# Side-chain replacements in a minibinder against a PB1 domain-containing protein

Our target is a PB1 domain-containing protein from the 50 kb inversion clade.

Target sequence: MESKPGQNIKLLCSYGGKIRPRSTDGELRYVGGHTRVLTVQRSISFSELMDKLREFCGSSVILRCLLPKGDLETLISITNDEDLSNIIEEYDRASSKLEHPMKVRAVLLPPKSAKKVSSAPSLSSASSSASHSPSRSPHTSAESLP

Starting minibinder: PDALDRELERRFRRFLGQLLEASPRPLMSYYRQYVESAAARLGISPREARRRLRRIARRLAPRFPELRPFLERIAAQ

Folding the sequences together gives this model.
Amino acid sequence: MESKPGQNIKLLCSYGGKIRPRSTDGELRYVGGHTRVLTVQRSISFSELMDKLREFCGSSVILRCLLPKGDLETLISITNDEDLSNIIEEYDRASSKLEHPMKVRAVLLPPKSAKKVSSAPSLSSASSSASHSPSRSPHTSAESLP
Amino acid sequence: PDALDRELERRFRRFLGQLLEASPRPLMSYYRQYVESAAARLGISPREARRRLRRIARRLAPRFPELRPFLERIAAQ
């Protein structure tokens, strides 16, 4: 099966580094690490994306994205299919005026639960990577204002 | 307004500018995640940040017609 070129999205993924304020003006920048492009099918599920990111980075990660034309101060956590669909839609809208679609800018972070595993006596406490659901976007995340 | 309100408003106006560039209907989930980030950056609780941002959003709503419904929803939180 051939996929059309417009059926892919590109993520510009930064990992292994740190977000640091610049000393002169306090603007946040990503320092060190790696920044690489990952191309996936637009139809990818959140679960499949997280599997690819785990393979890409060599460990489980948390996915956070910048808004289109945004900065590192505002990172949007992507934790389910709805979050993923929403951020792709935002990038599609921002790219509608451009000849070349914007890459989805992503920062990949170590999971927070790694430091809690040793203090949790339950065997189920180790299931944090694919089960990050505490920030599940409610179905109401697209609520319109009155 | 005290110095914390001024800094929080400055950061919030930057966030609003990013939404104007990106989203025709800003999601409350983006605001909620912004609150967590801004609170951490400023060393205050998310509850304190939301309290201040309600007042700021109420004041800013007339200045941002495209985001007015969104800002009014924040102010009503």

Every structure and binding outcome here is a prediction, with no measurement behind it.

## The binder's loop and neighbouring helices

We begin with a candidate carrying Glu21→Ile, Leu27→Pro and Tyr30→Arg, and its predicted class is strongly affinity-reducing. In the starting design, our first reference, Glu21 forms a salt bridge with target Lys69, and Leu27 rests against target Asn86. Binder Tyr30 lies against the target's Leu67, Ile76 and Glu90, hydrogen-bonding to that glutamate. The candidate cannot be placed reliably, so its contacts are unknown and we cannot divide the blame.

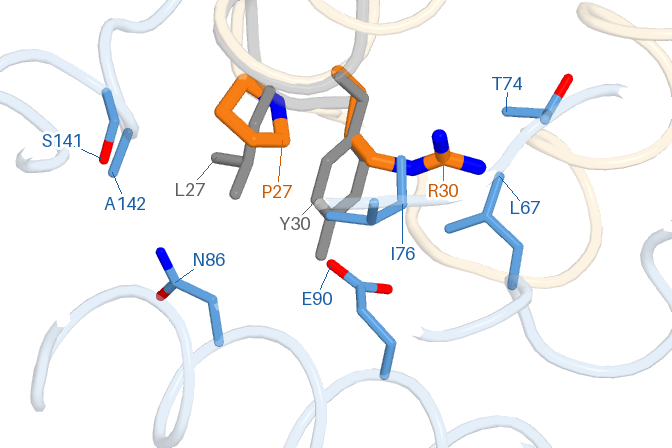
Tyr30→Arg and Leu27→Pro are laid onto the reference pose near target Leu67, Ile76, Asn86 and Glu90, with old side chains gray, new ones orange and target residues blue. Each close-up shows one of several predicted models, with close polar atoms joined by dashes; the text follows the consensus of the predictions, so the two can differ.

With Ala38→Ile, in the second helix, the binder is predicted to grip the target better. Neither side chain makes a steady target contact in this comparison, so the contacts leave the gain unexplained. We carry Ile38 forward in the new reference.

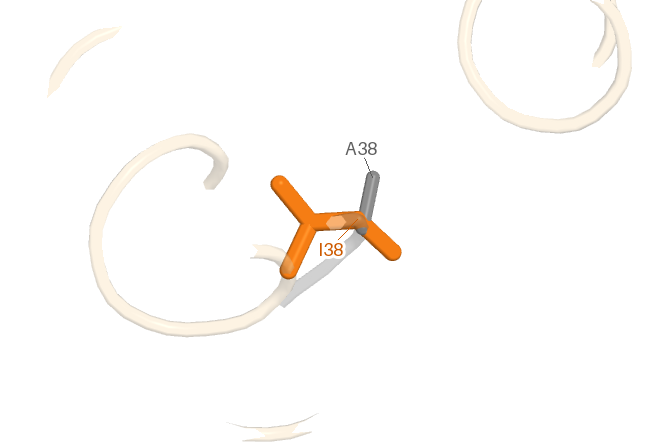
Ala38→Ile is shown, with no target residue near enough to draw.

For Tyr34→Thr, a turn away, the modelled interface is likely far worse than the reference's. The tyrosine only grazes target Thr74, whereas the threonine settles against it, and binder Arg25 gains a salt bridge to target Glu89. None of that explains a loss. Perhaps the ring supports the binder's own fold, or threonine, branched close to the backbone, suits the helix poorly.

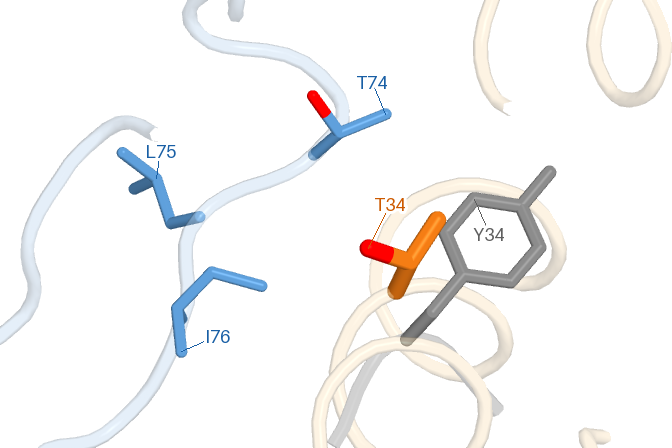
Tyr34→Thr is shown beside target Thr74, Leu75 and Ile76.

For Arg14→Glu, Phe15→Val and Ala22→Ser together, the model expects binding to fall sharply. In the reference's first helix, Arg14 pairs with target Glu27 and Asp71, while Phe15 covers target Thr74. Ala22, in the binder's loop, just brushes target Glu90 and Arg93. No dependable pose emerges for the candidate. A glutamate facing those acids would plausibly be repelled, although the other replacements may contribute.

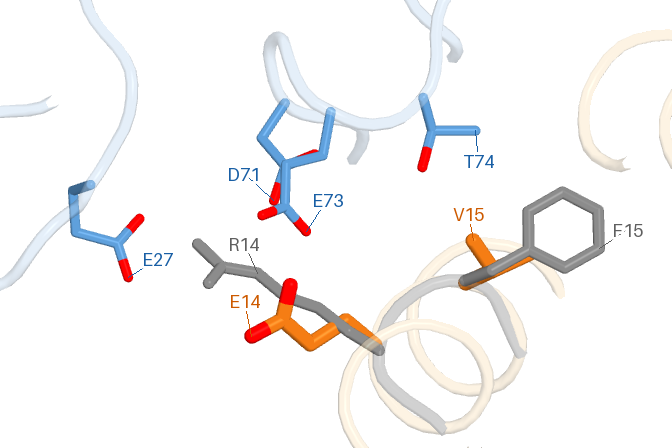
Arg14→Glu and Phe15→Val are laid onto the reference pose beside target Glu27, Asp71, Glu73 and Thr74.

Now take Arg14→Gly alone, which the prediction classes as strongly affinity-reducing. The salt bridges to target Glu27 and Asp71 vanish, and binder Gln18 loses its hydrogen bond to that aspartate. New links from binder Arg25 to target Glu89 and from binder Arg41 to the backbone of target Gly26 do not compensate. We can infer that this acidic patch favors a positive partner, though glycine may also loosen the helix.

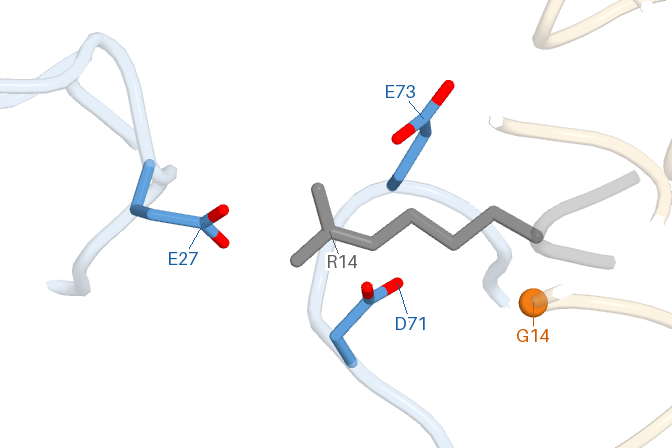
Arg14→Gly is shown with target Glu27, Asp71 and Glu73.

## Around target Lys69, Glu73 and Arg93

With Glu21→Asp, in the loop, the binder is expected to hold the target more tightly. The glutamate lies against target Lys69, forms a salt bridge with it, and hydrogen-bonds through its backbone to target Arg93. Aspartate keeps only the salt bridge, so added contacts are not the explanation. Possibly the shorter side chain gives up less freedom when it pairs with the lysine. Asp21 joins Ile38 in the reference.

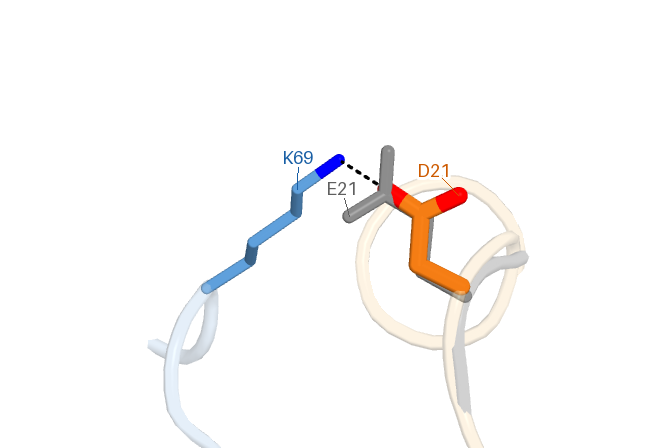
Glu21→Asp is shown next to target Lys69.

The computed interface for Ser37→His, in the second helix, is likely worse than that of the reference. Like serine, histidine hydrogen-bonds to the backbone of target Glu73, and it also leans on that residue. Meanwhile, binder Ile38, which touches target Glu73 in the current reference, loses that contact, and binder Arg41 comes away from target Leu28. In this setting, the ring may be displacing its neighbours.

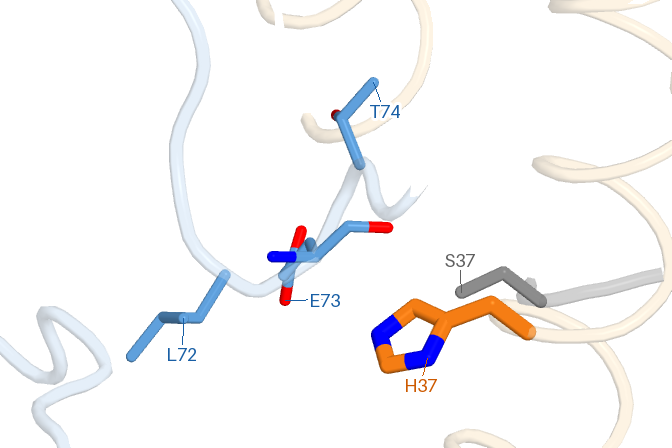
Ser37→His is shown with target Leu72, Glu73 and Thr74.

For Ser23→Tyr, back in the loop, the model expects a steep drop in binding. Serine hydrogen-bonds to target Arg93 and nestles against it, while its backbone bonds to target Glu90. Tyrosine still lies against the arginine, but the hydrogen bonds are gone. A bulky ring probably prevents the close approach that lets this loop engage the target's helix.

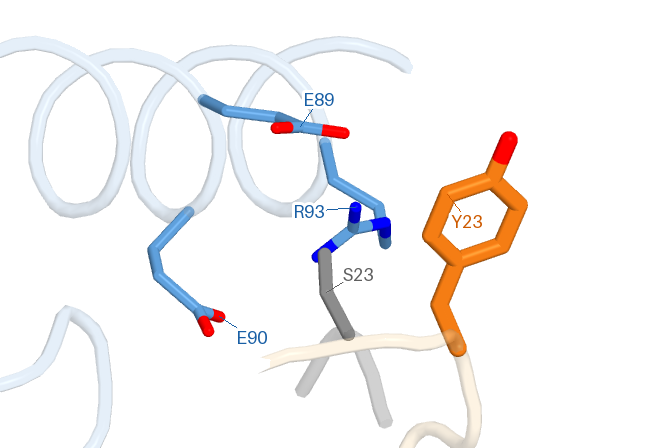
Ser23→Tyr is shown with target Glu89, Glu90 and Arg93.

The next candidate combines Phe15→Asp, Ser23→Thr and Arg41→Val, and is predicted to be strongly affinity-reducing. In the reference, Phe15 covers target Thr74, Ser23 bonds to target Glu90 and Arg93, and Arg41 lies along target Leu28. The new pose is too uncertain to read. Putting a charge where a ring was packed could be costly, as could shortening the arginine, but neither is tested alone.

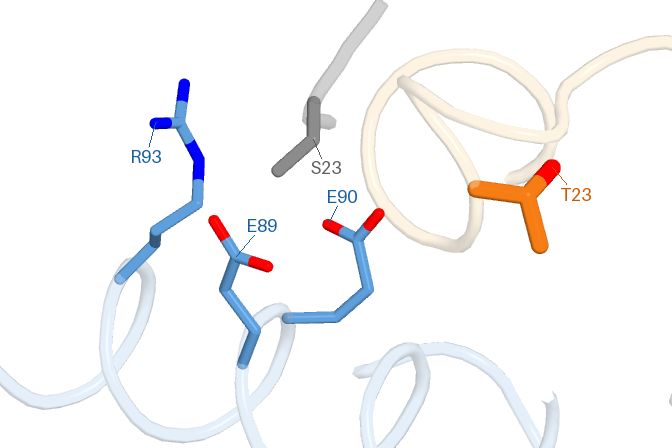
Ser23→Thr is laid onto the reference pose near target Glu89, Glu90 and Arg93.

## Around target Leu67 and Glu90

With Arg11→His, Tyr30→Ile and Ile38→Val, the binder's predicted grip is far worse. His11 still touches target Glu73 but lacks the arginine's salt bridge, and Val38 loses the isoleucine's contact with that same residue. Ile30 meets target Asn86 and Glu90, giving up the tyrosine's hydrogen bond and its packing against target Leu67 and Ile76.

The whole binder shifts. It picks up contacts through Arg14, Phe15 and Gln18, but sheds hydrogen bonds from Ser23, Gln33 and Ser37. The shorter side chains seem to force a poorer fit, though we cannot say which matters most.

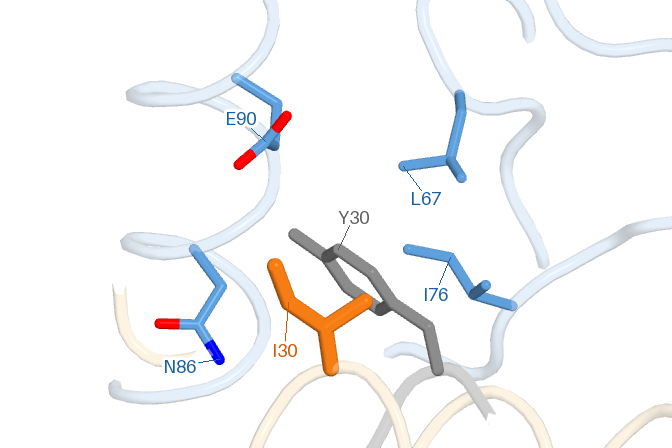
Tyr30→Ile is shown among target Leu67, Ile76, Asn86 and Glu90.

For the loop replacements Asp21→Glu, Ala22→Ser and Ser23→Gly, the modelled interface is likely much poorer than the reference's. Glu21 makes no salt bridge to target Lys69 here. Ser22 skims target Pro68 and Lys69, whereas alanine skimmed target Glu90 and Arg93, and Gly23 loses the serine's hydrogen bonds. The pose moves, bringing binder Pro24 onto target Leu67 and binder Arg25 to target Glu90. Since Glu21 reaches the lysine in the starting design, the trouble may lie in the rearranged loop as a whole.

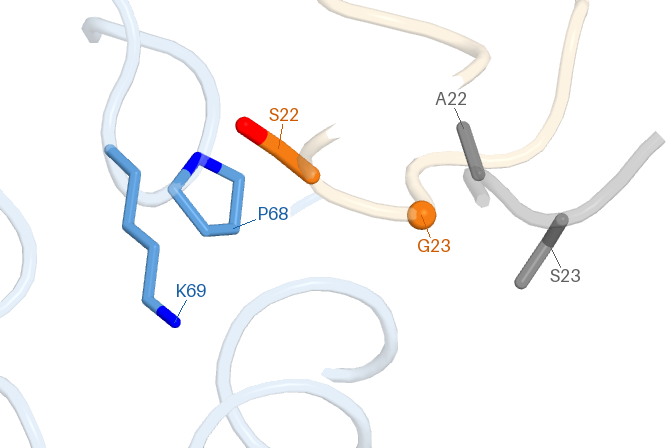
Ser23→Gly and Ala22→Ser are shown near target Pro68 and Lys69, with the old binder laid onto the new pose.

## The second helix facing target Leu28 and Glu73

For Leu27→Pro, Ser37→His and Ala61→Leu, the model expects binding to rise. His37 keeps the serine's bond to the backbone of target Glu73, packs against that residue and now hydrogen-bonds to its side chain too. Pro27 lightly touches target Asn86, where the reference's leucine has no lasting contact. Position 61, in the binder's third helix, has no steady target contact before or after.

Elsewhere, binder Gln18, Leu19 and Ala22 gain contacts with target Thr74, Leu67 and Pro68, respectively, while binder Ser23 loses its backbone bond to target Glu90 and binder Ile38 leaves target Glu73. Remember that histidine alone is unfavorable, so its companions apparently either accommodate it or outweigh its cost. All three replacements enter the reference.

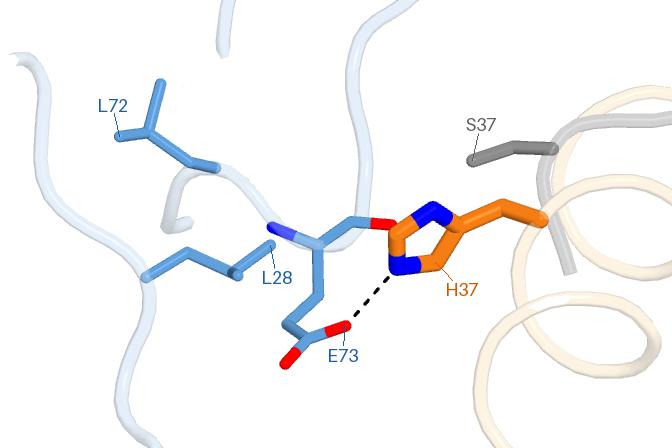
Ser37→His is shown with target Leu28, Leu72 and Glu73.

Ser23→Glu, His37→Met and Arg41→His together are computed to be strongly affinity-reducing. The reference's Ser23 now bonds to the side chain of target Glu90, and its His37 to target Glu73. Its Arg41 bonds to the backbone of target Gly26, rests on target Leu28 and forms a salt bridge with target Glu73. We get no trustworthy placement for the candidate. Adding an acid and removing an arginine plausibly suits these acidic partners badly, but the effects cannot be separated.

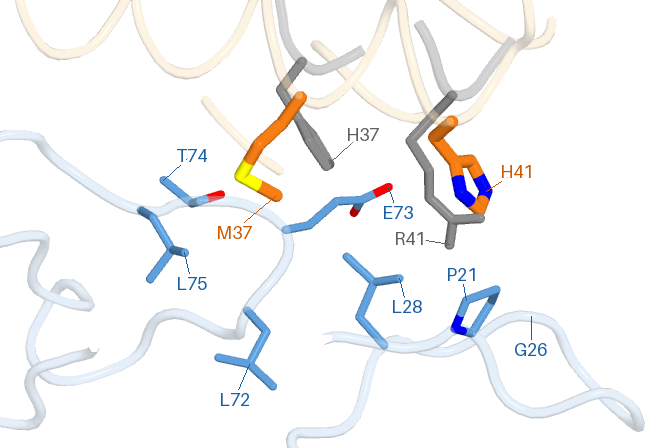
His37→Met and Arg41→His are shown with target residues including Gly26, Leu28 and Glu73.

With His37→Phe alone, the binder is predicted to grip less well. Phenylalanine presses against target Leu28 and Glu73, but lacks the ring nitrogens that let histidine hydrogen-bond to the glutamate. This suggests that polar bonding is worth more here than extra nonpolar contact, and His37 stays.

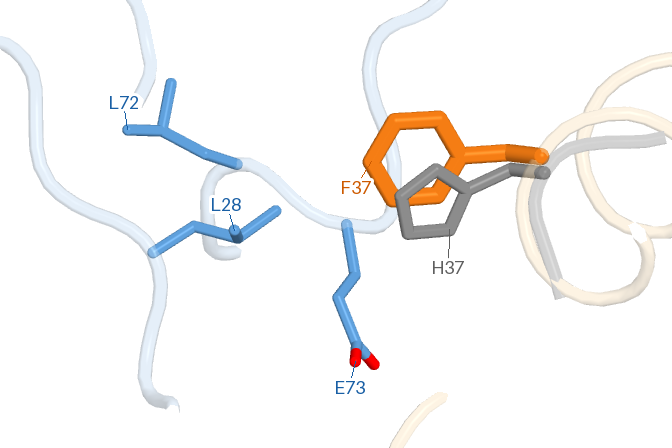
His37→Phe is shown beside target Leu28, Leu72 and Glu73.

## Binder Tyr30 and the first helix

The predicted interface for Tyr30→Thr is likely far weaker than the reference's. Tyrosine offers a broad ring to target Leu67 and Ile76 and a hydrogen bond to target Glu90, while the candidate finds no convincing pose. Threonine also has a hydroxyl, but presumably lacks the reach and surface to do both jobs. This isolates a position that we have so far changed only alongside others.

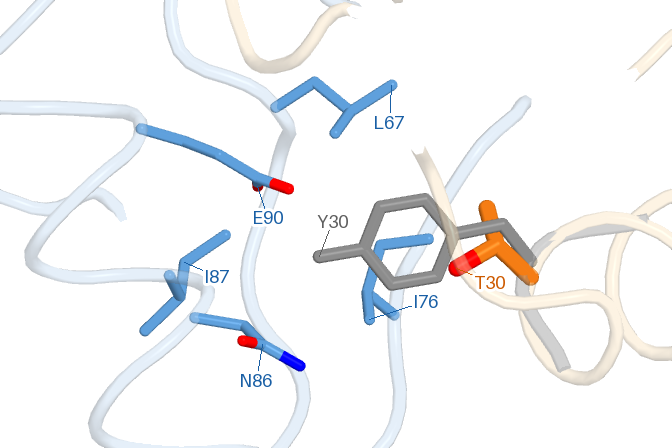
Tyr30→Thr is laid onto the reference pose among target Leu67, Ile76, Asn86, Ile87 and Glu90.

For Gln18→Ser, Asp21→His and Arg41→Lys, the model expects binding to fall a long way. The reference's Gln18 lies against target Lys69 and Gly70 and hydrogen-bonds to target Asp71 and Thr74. Its Asp21 pairs with target Lys69, and its Arg41 spans target Gly26, Leu28 and Glu73. With the new pose unresolved, we can only suggest that serine is too short, histidine lacks the needed negative charge, or lysine cannot reproduce arginine's bonding.

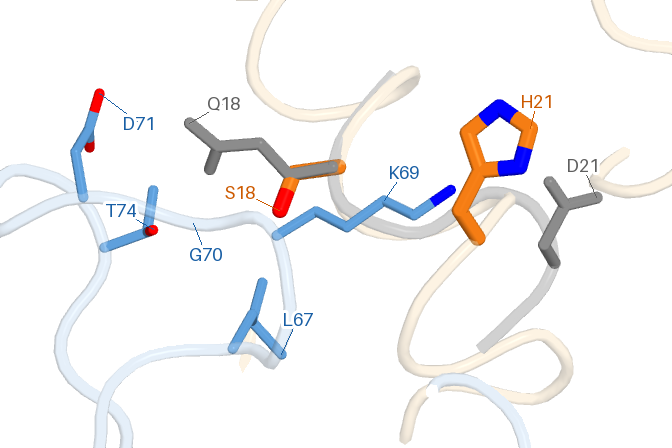
Gln18→Ser and Asp21→His are laid onto the reference pose near target Lys69, Gly70, Asp71 and Thr74.

Arg6→Ala, early in the first helix, is predicted to be affinity-neutral. Neither residue makes a lasting contact with the target, which fits an outcome about level with the reference. We keep Arg6.

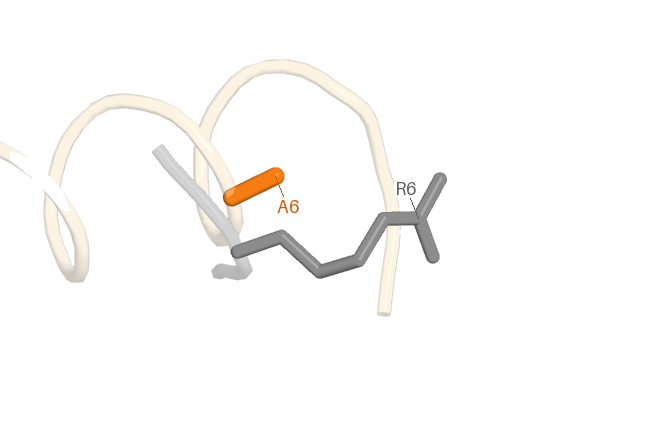
Arg6→Ala is shown, with no target residue close enough to appear.

## What this target wants from a binder

The best design in the series carries Glu21→Asp, Leu27→Pro, Ser37→His, Ala38→Ile and Ala61→Leu. It is predicted to bind far better than the start, and its interface is modelled with confidence.

Final sequence: PDALDRELERRFRRFLGQLLDASPRPPMSYYRQYVEHIAARLGISPREARRRLRRIARRLLPRFPELRPFLERIAAQ

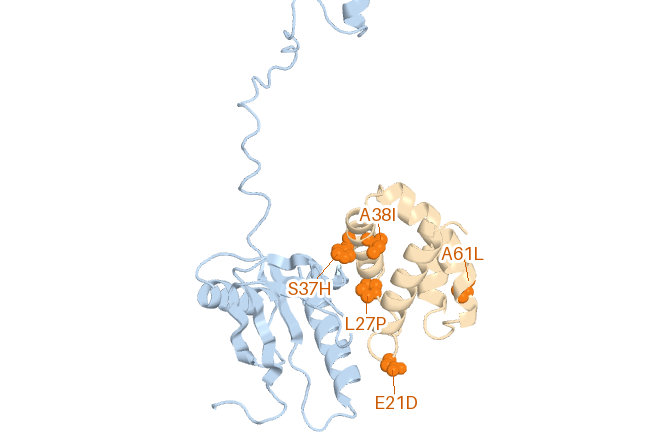
The final complex has the target in pale blue and the binder in pale orange, with side chains that differ from the start as orange spheres.

So what do the predictions favor? First, they favor complementary charges: arginine at binder position 14 for target Glu27 and Asp71, and a short acid at binder position 21 for target Lys69. Binder Arg11 and Arg41 pair with target Glu73, and binder Gln18 bonds to target Asp71 and Thr74, although these three are changed only in combinations.

Second, they favor aromatic side chains at binder positions 30 and 34. Tyr30 covers target Leu67 and Ile76 while bonding to target Glu90, and Tyr34 joins binder Phe15 against target Thr74. Third, they favor a small serine at binder position 23, close to the target's helix. Isoleucine is preferred to alanine at binder position 38, for reasons the contacts leave open, and His37 is favored when it comes with Pro27 and Leu61.

The predictions argue against removing the binder's Arg14, shrinking Tyr30 or Tyr34 to threonine, putting a bulky ring at position 23, or trading the hydrogen bonds of His37 for nonpolar packing alone.